Mutations in a minibinder against a bacterial SET domain-containing protein

The binder covers a broad surface of the target, a SET domain-containing protein from Bacteria. This surface takes in a strand near the N-terminus, a helical face rich in hydrophobic side chains, and loops that mix aromatic and acidic residues. All effects described here derive from computationally predicted structures assessed at the interface, so neither the structures nor the outcomes are measured.

Target sequence: MNPQIGFGVFATEFIPEGTIVYVHDSLEIVLAPHDERLGQEPYRRVFARYAHTDPDGSQTLSWDIARYVNHCCQANTLSTGYGFEIAVRDILAGEEITDEYALFMFGVGMPLTCSREGCRGTITVDDLALNGDHWDGQIQAALRFVRAVPQPLWPYLDTVSQEQVDLYLDTGVGYPSVHTLRPDSPQ

Starting binder sequence: VIEFDPEKYYSENEAFREMDPDERELFLKLAKEQLKKVQEALARDPDDKEAQRAIRNKIFNQLKAARRR

Co-folded model of the target and the binder:
Amino acid sequence: MNPQIGFGVFATEFIPEGTIVYVHDSLEIVLAPHDERLGQEPYRRVFARYAHTDPDGSQTLSWDIARYVNHCCQANTLSTGYGFEIAVRDILAGEEITDEYALFMFGVGMPLTCSREGCRGTITVDDLALNGDHWDGQIQAALRFVRAVPQPLWPYLDTVSQEQVDLYLDTGVGYPSVHTLRPDSPQ
Amino acid sequence: VIEFDPEKYYSENEAFREMDPDERELFLKLAKEQLKKVQEALARDPDDKEAQRAIRNKIFNQLKAARRR
């Protein structure tokens, strides 16, 4: 991530493999590209540091600061085609929660600073094609525990996502590969 | 049924406490404004799934804390 930031997100309690740890939502803080507040401190600094710039130039800030997890090439959570993120192994209390940025940062080269051996060094447009089957394997293994562990976020999945997970767990069909996360028109 | 308190949520977060004071104040102000918008959406339509989802991730925050690395 940005080398000037010095914090990560850590588990306060044990999080077992298969726990849904985040459900995507659309009600973030959005400022238009020419919002005058973006020229004023502390707005300018806060949005420059913590916001994402959308393709239309809008600045989107997550109002859940604990969501800003760091990347690790051996991440303990992964984004899924269901629209949620899942713990792909047990996460101990005090352990840093990490994510795989290639599953949501498409078309942008980004240097990586994860401290683990085997860090890819950068995120590229090819990462999903090269690694997606491996990430799918991790997700599918974690899905075996979904019904066996506490799921405080399950009631808040939309009905379609709940039904898709249940269909997969009941029948083995309908798993939405991470390859479906790729934008429709790669160049 | 489930309540989100931005002041409690952010005050219990180590990374938030370590931010510059003016950044903390702005984050808290914006979070309160966004929460109000979400609550107004739920008042208009209690089944608004996007508004419901916006609150529920914060409930899970009891299992996470942001802090200096």
């Amino acid at each position: 991530m940005n080398p000037q930031i010095g914090f990560g997100v850590f588990a306060t309690e044990f999080i077992p493999e298969g726990t849904i740890v985040y459900v995507h939502d659309s009600l973030e803080i959005v400022l238009a590209p020419h919002d005058e507040r973006l020229g004023q401190e502390p707005y300018r600094r806060v949005f420059a540091r913590y916001a994402h710039t959308d393709p239309d130039g809008s600045q989107t800030l997550s109002w859940d600061i604990a969501r800003y997890v760091n990347h690790c090439c051996q991440a303990n959570t992964l984004s899924t085609g269901y629209g949620f993120e899942i713990a792909v192994r047990d996460i101990l209390a005090g352990e840093e929660i990490t994510d795989e940025y290639a599953l949501f940062m498409f078309g942008v080269g980004m240097p990586l600073t994860c401290s683990r051996e085997g860090c890819r060094g950068t995120i590229t447009v090819d990462d999903l094609a090269l690694n997606g089957d491996h990430w799918d394997g991790q997700i599918q293994a974690a899905l075996r525990f979904v019904r066996a562990v506490p799921q405080p976020l399950w009631p808040y999945l939309d009905t379609v996502s709940q039904e898709q997970v249940d269909l997969y767990l009941d029948t083995g069909v309908g798993y939405p590969s991470v390859h479906t996360l790729r934008p429709d028109s790669p160049q | 049924v489930i309540e989100f308190d931005p002041e409690k949520y952010y005050s219990e977060n180590e990374a938030f406490r370590e931010m510059d004071p003016d950044e903390r104040e702005l984050f808290l102000k914006l979070a309160k404004e966004q929460l109000k918008k979400v609550q107004e959406a739920l008042a208009r339509d209690p089944d608004d799934k996007e508004a419901q989802r916006a609150i529920r991730n914060k409930i899970f925050n009891q299992l996470k804390a942001a802090r200096r690395r």

The 69-residue binder has four helices and a C-terminal strand that pairs with the target's strand around Gly8 and Phe10. Each trial mutates the running best, initially the starting design, and is compared with it.

In trial 1, what Lys58Glu does, in essence, is leave predicted binding as it was. This helix 4 residue keeps its contact with target Trp63 but now places a negative charge near target Asp64. Like charges should repel, and the contacts do not explain why no penalty appears. The mutation is not kept.

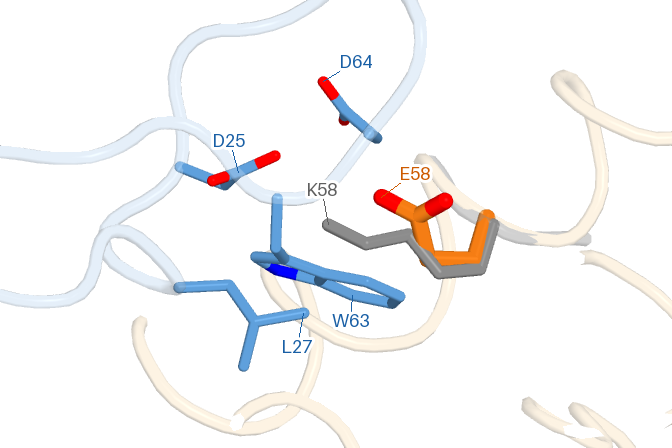
Lys58Glu near target Asp25, Leu27, Trp63 and Asp64, with the old side chain in gray, the new one in orange and target residues in blue. These views use one predicted model apiece and draw its polar contacts as dashes; only those that persist from model to model count as bonds in the text.

Trial 2 assesses Tyr9Arg/Gln62Glu, and the binder is predicted to perform like the running best. In helix 1, a hydrogen bond from position 9 to target Asp64 becomes a salt bridge. In helix 4, position 62 loses its backbone hydrogen bond to target Thr12. A gain and a loss may cancel, and the pair is set aside.

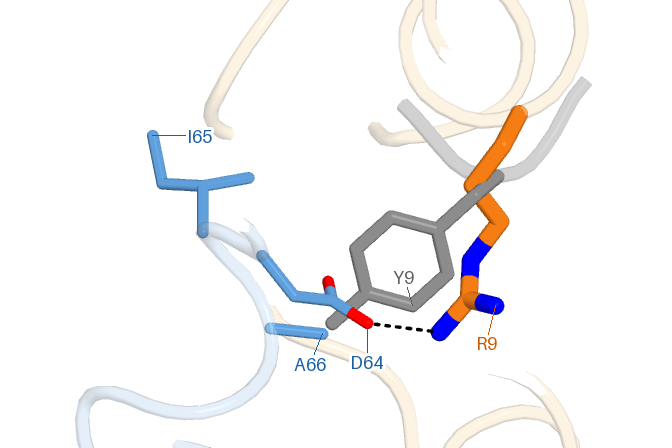
Tyr9Arg beside target Asp64, Ile65 and Ala66.

In trial 3, the Met19Tyr/Arg56Tyr variant looks, in the model, like neither a better nor a worse binder than the running best. Loop residue 19 stays against target Tyr50 and trades Ile65 for contact and a hydrogen bond with Tyr68. Position 56, in helix 4, keeps target Tyr156 but loses Leu153. The rings seem to exchange contacts without net benefit, and neither is retained.

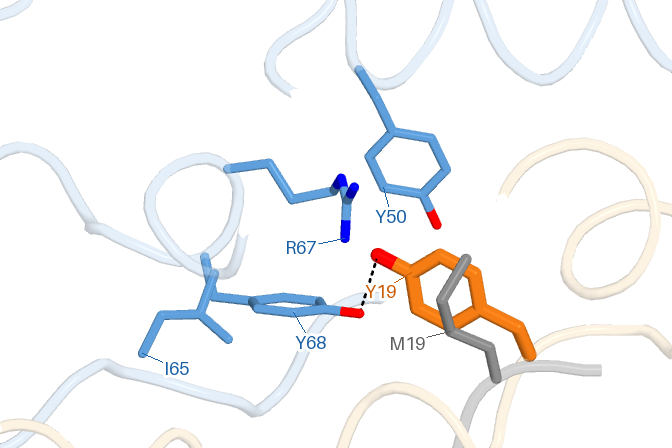
Met19Tyr among target Tyr50, Ile65, Arg67 and Tyr68.

Variant Asn57Ser, in trial 4, is predicted to be affinity-preserving. The shorter helix 4 side chain still hydrogen-bonds to target Asp25 but gives up Tyr22 and a bond to the Val23 backbone. Those lost contacts appear dispensable here. The running best stands.

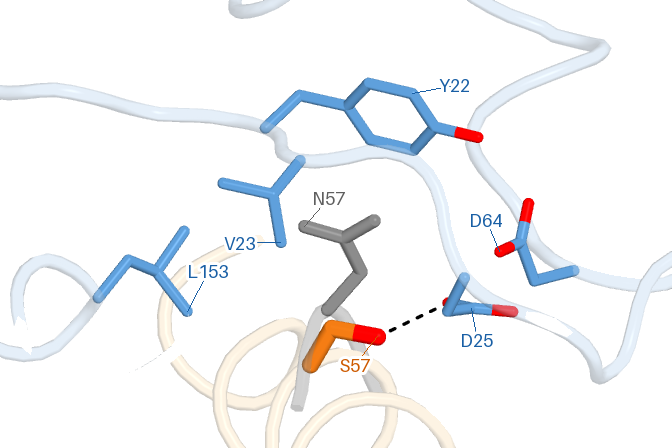
Asn57Ser near target Tyr22, Val23 and Asp25.

For Glu23Val/Phe27Leu, in trial 5, the model expects binding to hold. Both helix 3 positions still touch target Val46, and binder Leu27 still meets target Leu61, but the salt bridge to Arg45 and the ring contact with Tyr50 disappear. The contacts do not show what compensates, and the pair is dropped.

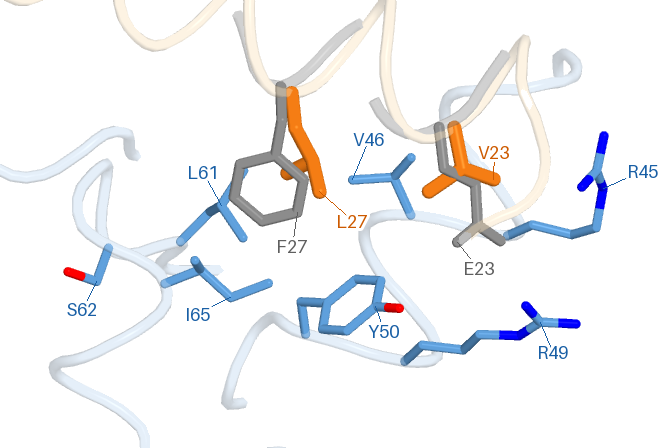
Glu23Val/Phe27Leu facing target Arg45, Val46, Tyr50 and Leu61.

In trial 6, what Leu35Trp/Arg56Tyr does is leave computed binding unchanged. Position 35, in helix 3, rests against target Trp63 as before, while binder Tyr56 loses target Leu153 and adds a hydrogen bond to Tyr156. The extra aromatic bulk seems tolerated without being useful, so the starting design remains the running best.

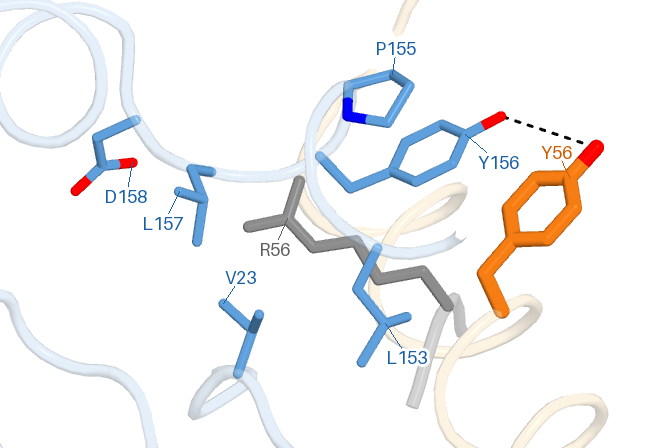
Arg56Tyr near target Leu153, Pro155 and Tyr156.

Trial 7 assesses Tyr9Arg alone, and the binder is predicted to outperform the running best. Arginine replaces the neutral hydrogen bond to target Asp64 with a salt bridge, which plausibly suits this acidic loop residue better. Binder Phe4 also reaches that aspartate, and binder Arg56 gains a hydrogen bond to target Tyr156. The result suggests that Gln62Glu masked the benefit in trial 2. Tyr9Arg is carried forward.

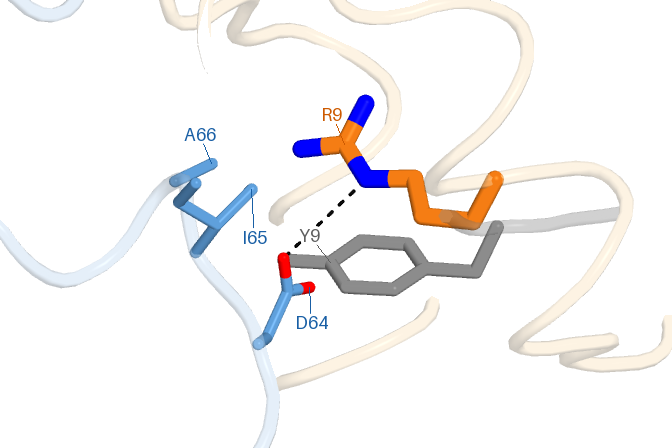
Tyr9Arg with target Asp64, Ile65 and Ala66.

In trial 8, the Arg56Thr variant looks like a worse binder than the running best in the prediction. Threonine still touches target Tyr156 but loses the hydrogen bond, and the binder settles in a different position. Since tyrosine is tolerated here in paired mutations, reach may matter more than positive charge. Arginine stays.

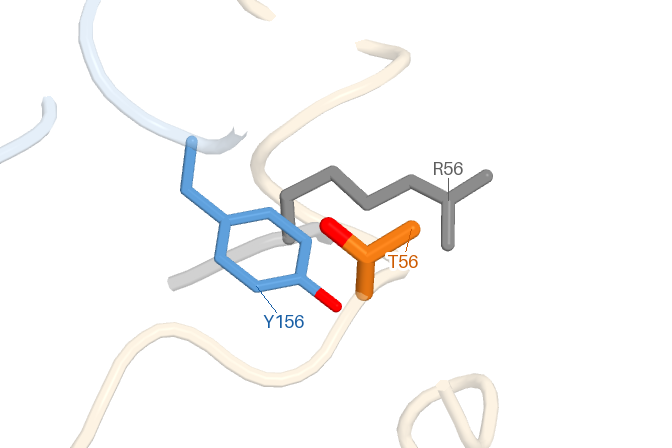
Arg56Thr beside target Tyr156, with the old binder superimposed on the new pose.

Variant Leu35Tyr/Arg69Asn, in trial 9, is predicted to be affinity-lowering. Position 35 keeps its contact with target Trp63. At the binder's C-terminus, asparagine bonds to the backbone of target Gly8 but loses arginine's salt bridge to Glu96 and its backbone pairing with Gly6. A loosened strand end is the likelier cause, although neither mutation is tested alone. Both are discarded.

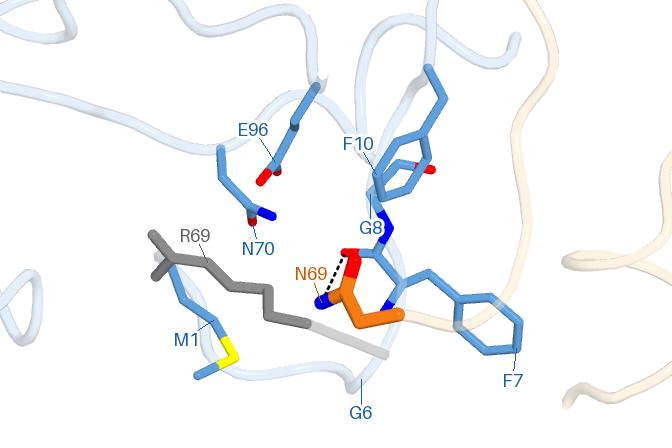
Arg69Asn near target Gly6, Phe7, Gly8 and Glu96.

For Glu23Asp/Gln34Leu, in trial 10, the model expects binding to fall. Aspartate keeps the salt bridges that glutamate makes in the running best with target Arg45 and Arg49. Leucine, further along helix 3, touches target Leu27 and Glu28 but cannot hydrogen-bond to their backbone as glutamine does. The bridge from binder Arg9 to target Asp64 also disappears. These polar losses may explain the decline, and the pair is not adopted.

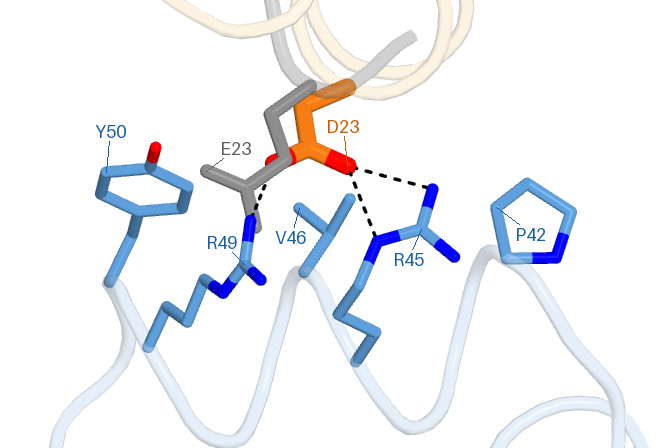
Glu23Asp facing target Arg45, Val46, Arg49 and Tyr50.

In trial 11, what Phe27Tyr/Ala66Thr does is boost predicted binding. The ring at position 27 stays against target Tyr50 and Leu61, and the residue now hydrogen-bonds to Tyr68 and the Ser62 backbone, as its added hydroxyl allows. In the binder's strand, alanine only grazes the target, whereas threonine, a good strand former, lies against target Phe7. Either mutation could account for the gain, and both are carried forward.

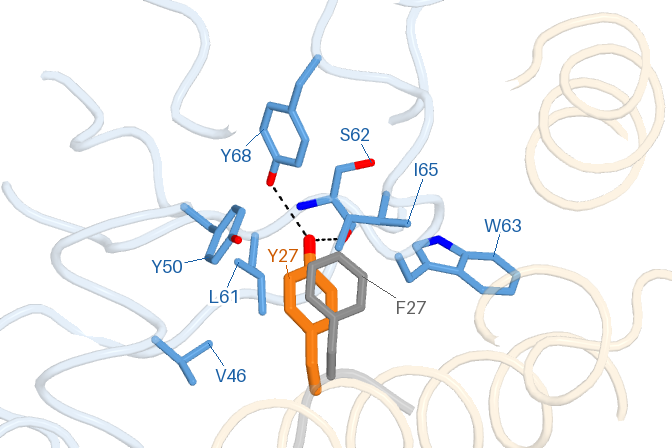
Phe27Tyr among target Tyr50, Leu61, Ser62, Ile65 and Tyr68.

Trial 12 assesses Phe16Met, and the binder is predicted to underperform the running best by a wide margin. This helix 2 residue keeps target Ile65 and adds Asp64 and Tyr68, so its own contacts do not explain the drop. Binder Tyr10 loses target Ile65 and binder Tyr27 loses target Tyr50, hinting that the rigid ring supports neighboring side chains. Phenylalanine is retained.

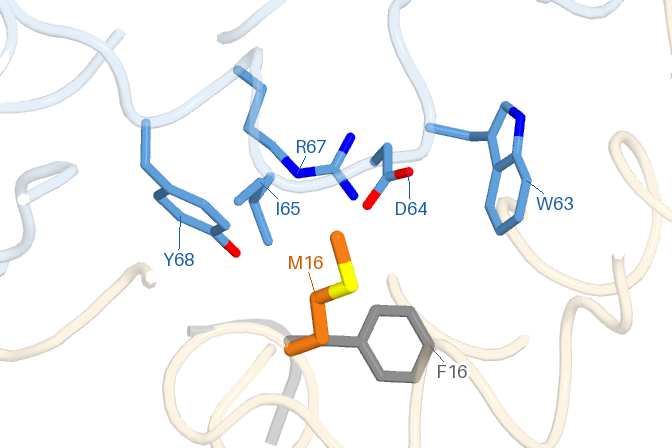
Phe16Met near target Asp64, Ile65 and Tyr68, with the old binder superimposed on the new pose.

In trial 13, the Glu23Asp variant looks, by prediction, like a better binder than the running best. The shorter acid keeps target Arg45 and Val46 but releases Arg49. Binder Asp20 replaces binder Asp22 as another partner of Arg45, and binder Asn13 gains a hydrogen bond to the backbone of target Ile65. The benefit may come from these surrounding adjustments. It also points to Gln34Leu as the liability in trial 10, though the background differs. Glu23Asp is carried forward.

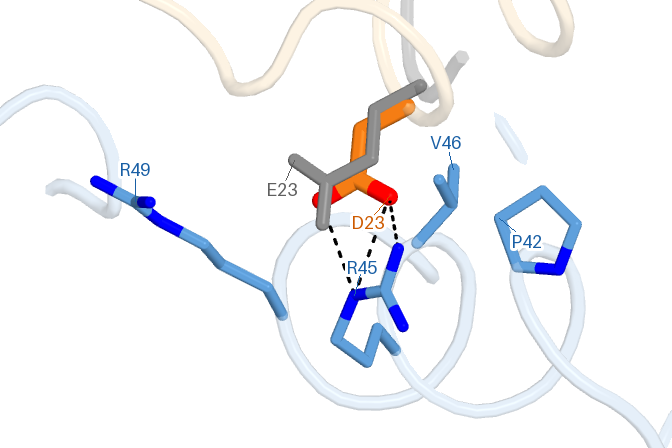
Glu23Asp with target Pro42, Arg45, Val46 and Arg49.

Variant Leu26Phe, in trial 14, is predicted to be affinity-lowering. The helix 3 residue meets target Pro42, Tyr43 and Val46 as before, but binder Asp20 loses its bridge to target Arg45 and binder Asp22 leaves Pro42. The larger ring may crowd this patch, and leucine stays.

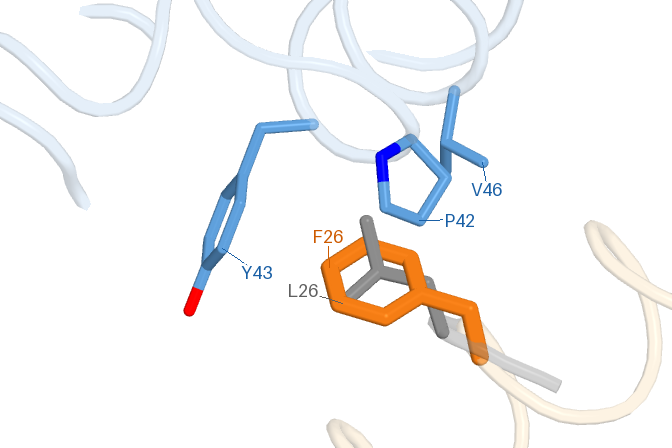
Leu26Phe against target Pro42, Tyr43 and Val46.

For Phe4Ser, in trial 15, the model expects binding to fall sharply. Phenylalanine in the binder's N-terminal loop lies against target Trp63, whereas serine makes no consistent contact. The binder moves, and its Arg9 loses target Asp64. The ring probably helps hold this end of the binder in place. The mutation is discarded.

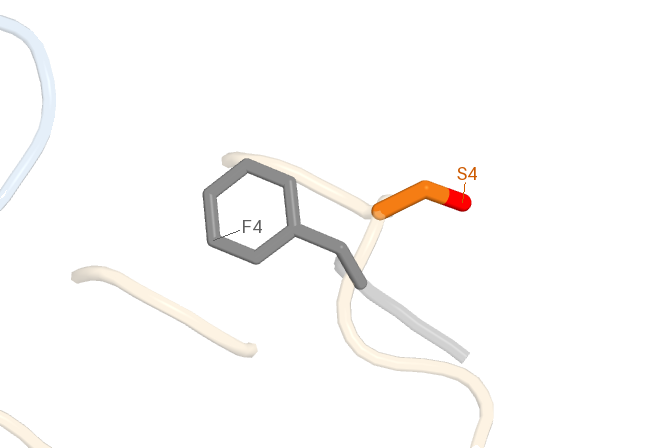
Phe4Ser with the old binder superimposed on the new pose and no target residue close enough to be drawn.

In trial 16, what Ala54Arg/Leu63Ala does is greatly reduce predicted binding. In helix 4, position 54 trades its contact with target Leu27 for contact and a hydrogen bond with the Ser26 backbone. Position 63 loses its backbone bonds to target Thr12 and its contact with Glu13, and the binder is displaced. Added bulk at one site or lost bulk at the other could be responsible. Neither is kept.

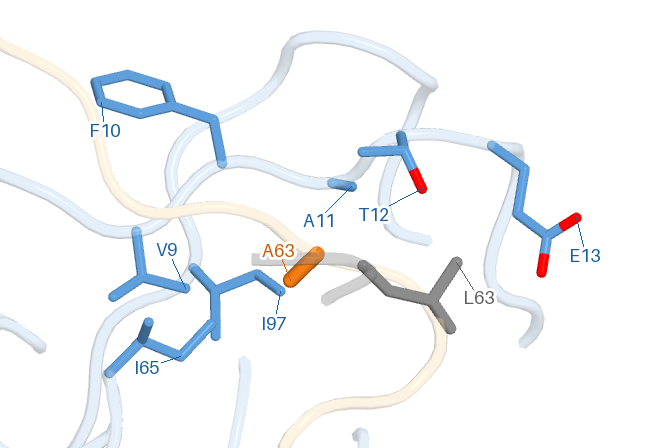
Leu63Ala near target Phe10, Ala11, Thr12 and Glu13.

The best design overall is that of trial 13, carrying Tyr9Arg/Glu23Asp/Phe27Tyr/Ala66Thr. It is predicted to bind far better than the starting design, and its modelled interface is a confident one.

Final binder sequence: VIEFDPEKRYSENEAFREMDPDDRELYLKLAKEQLKKVQEALARDPDDKEAQRAIRNKIFNQLKATRRR

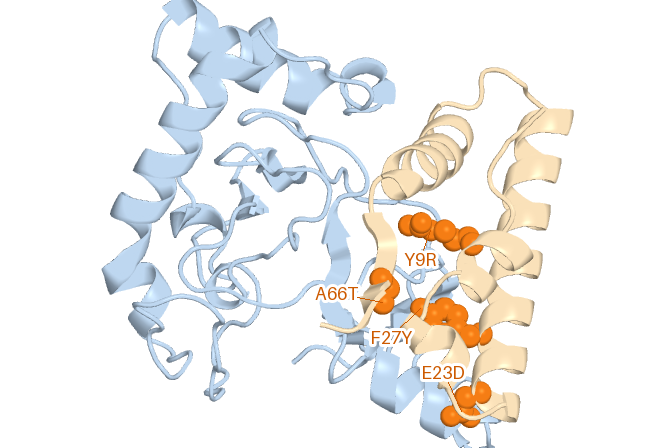
The whole final complex, with the target in pale blue, the binder in pale orange and side chains that differ from the start as orange spheres.

The predictions favor a binder that covers target Trp63 and Ile65 with hydrophobic side chains, especially phenylalanine at binder positions 4 and 16, and offers arginine at 9 to target Asp64. Along the target's helical face, they favor aspartate at binder position 23 near Arg45 and leucine at 26. They also favor a long side chain such as arginine at binder position 56, against target Tyr156, and tyrosine at 27 together with threonine at 66. Evidence from paired mutations supports keeping binder Gln34 for its bonds to the target backbone, Ala54 and Leu63 in helix 4, and Arg69 opposite target Glu96. The changes to avoid, on these predictions, are removing the rings at binder positions 4 and 16, enlarging 26, shortening 56, and disturbing the backbone pairing with the target's N-terminal strand.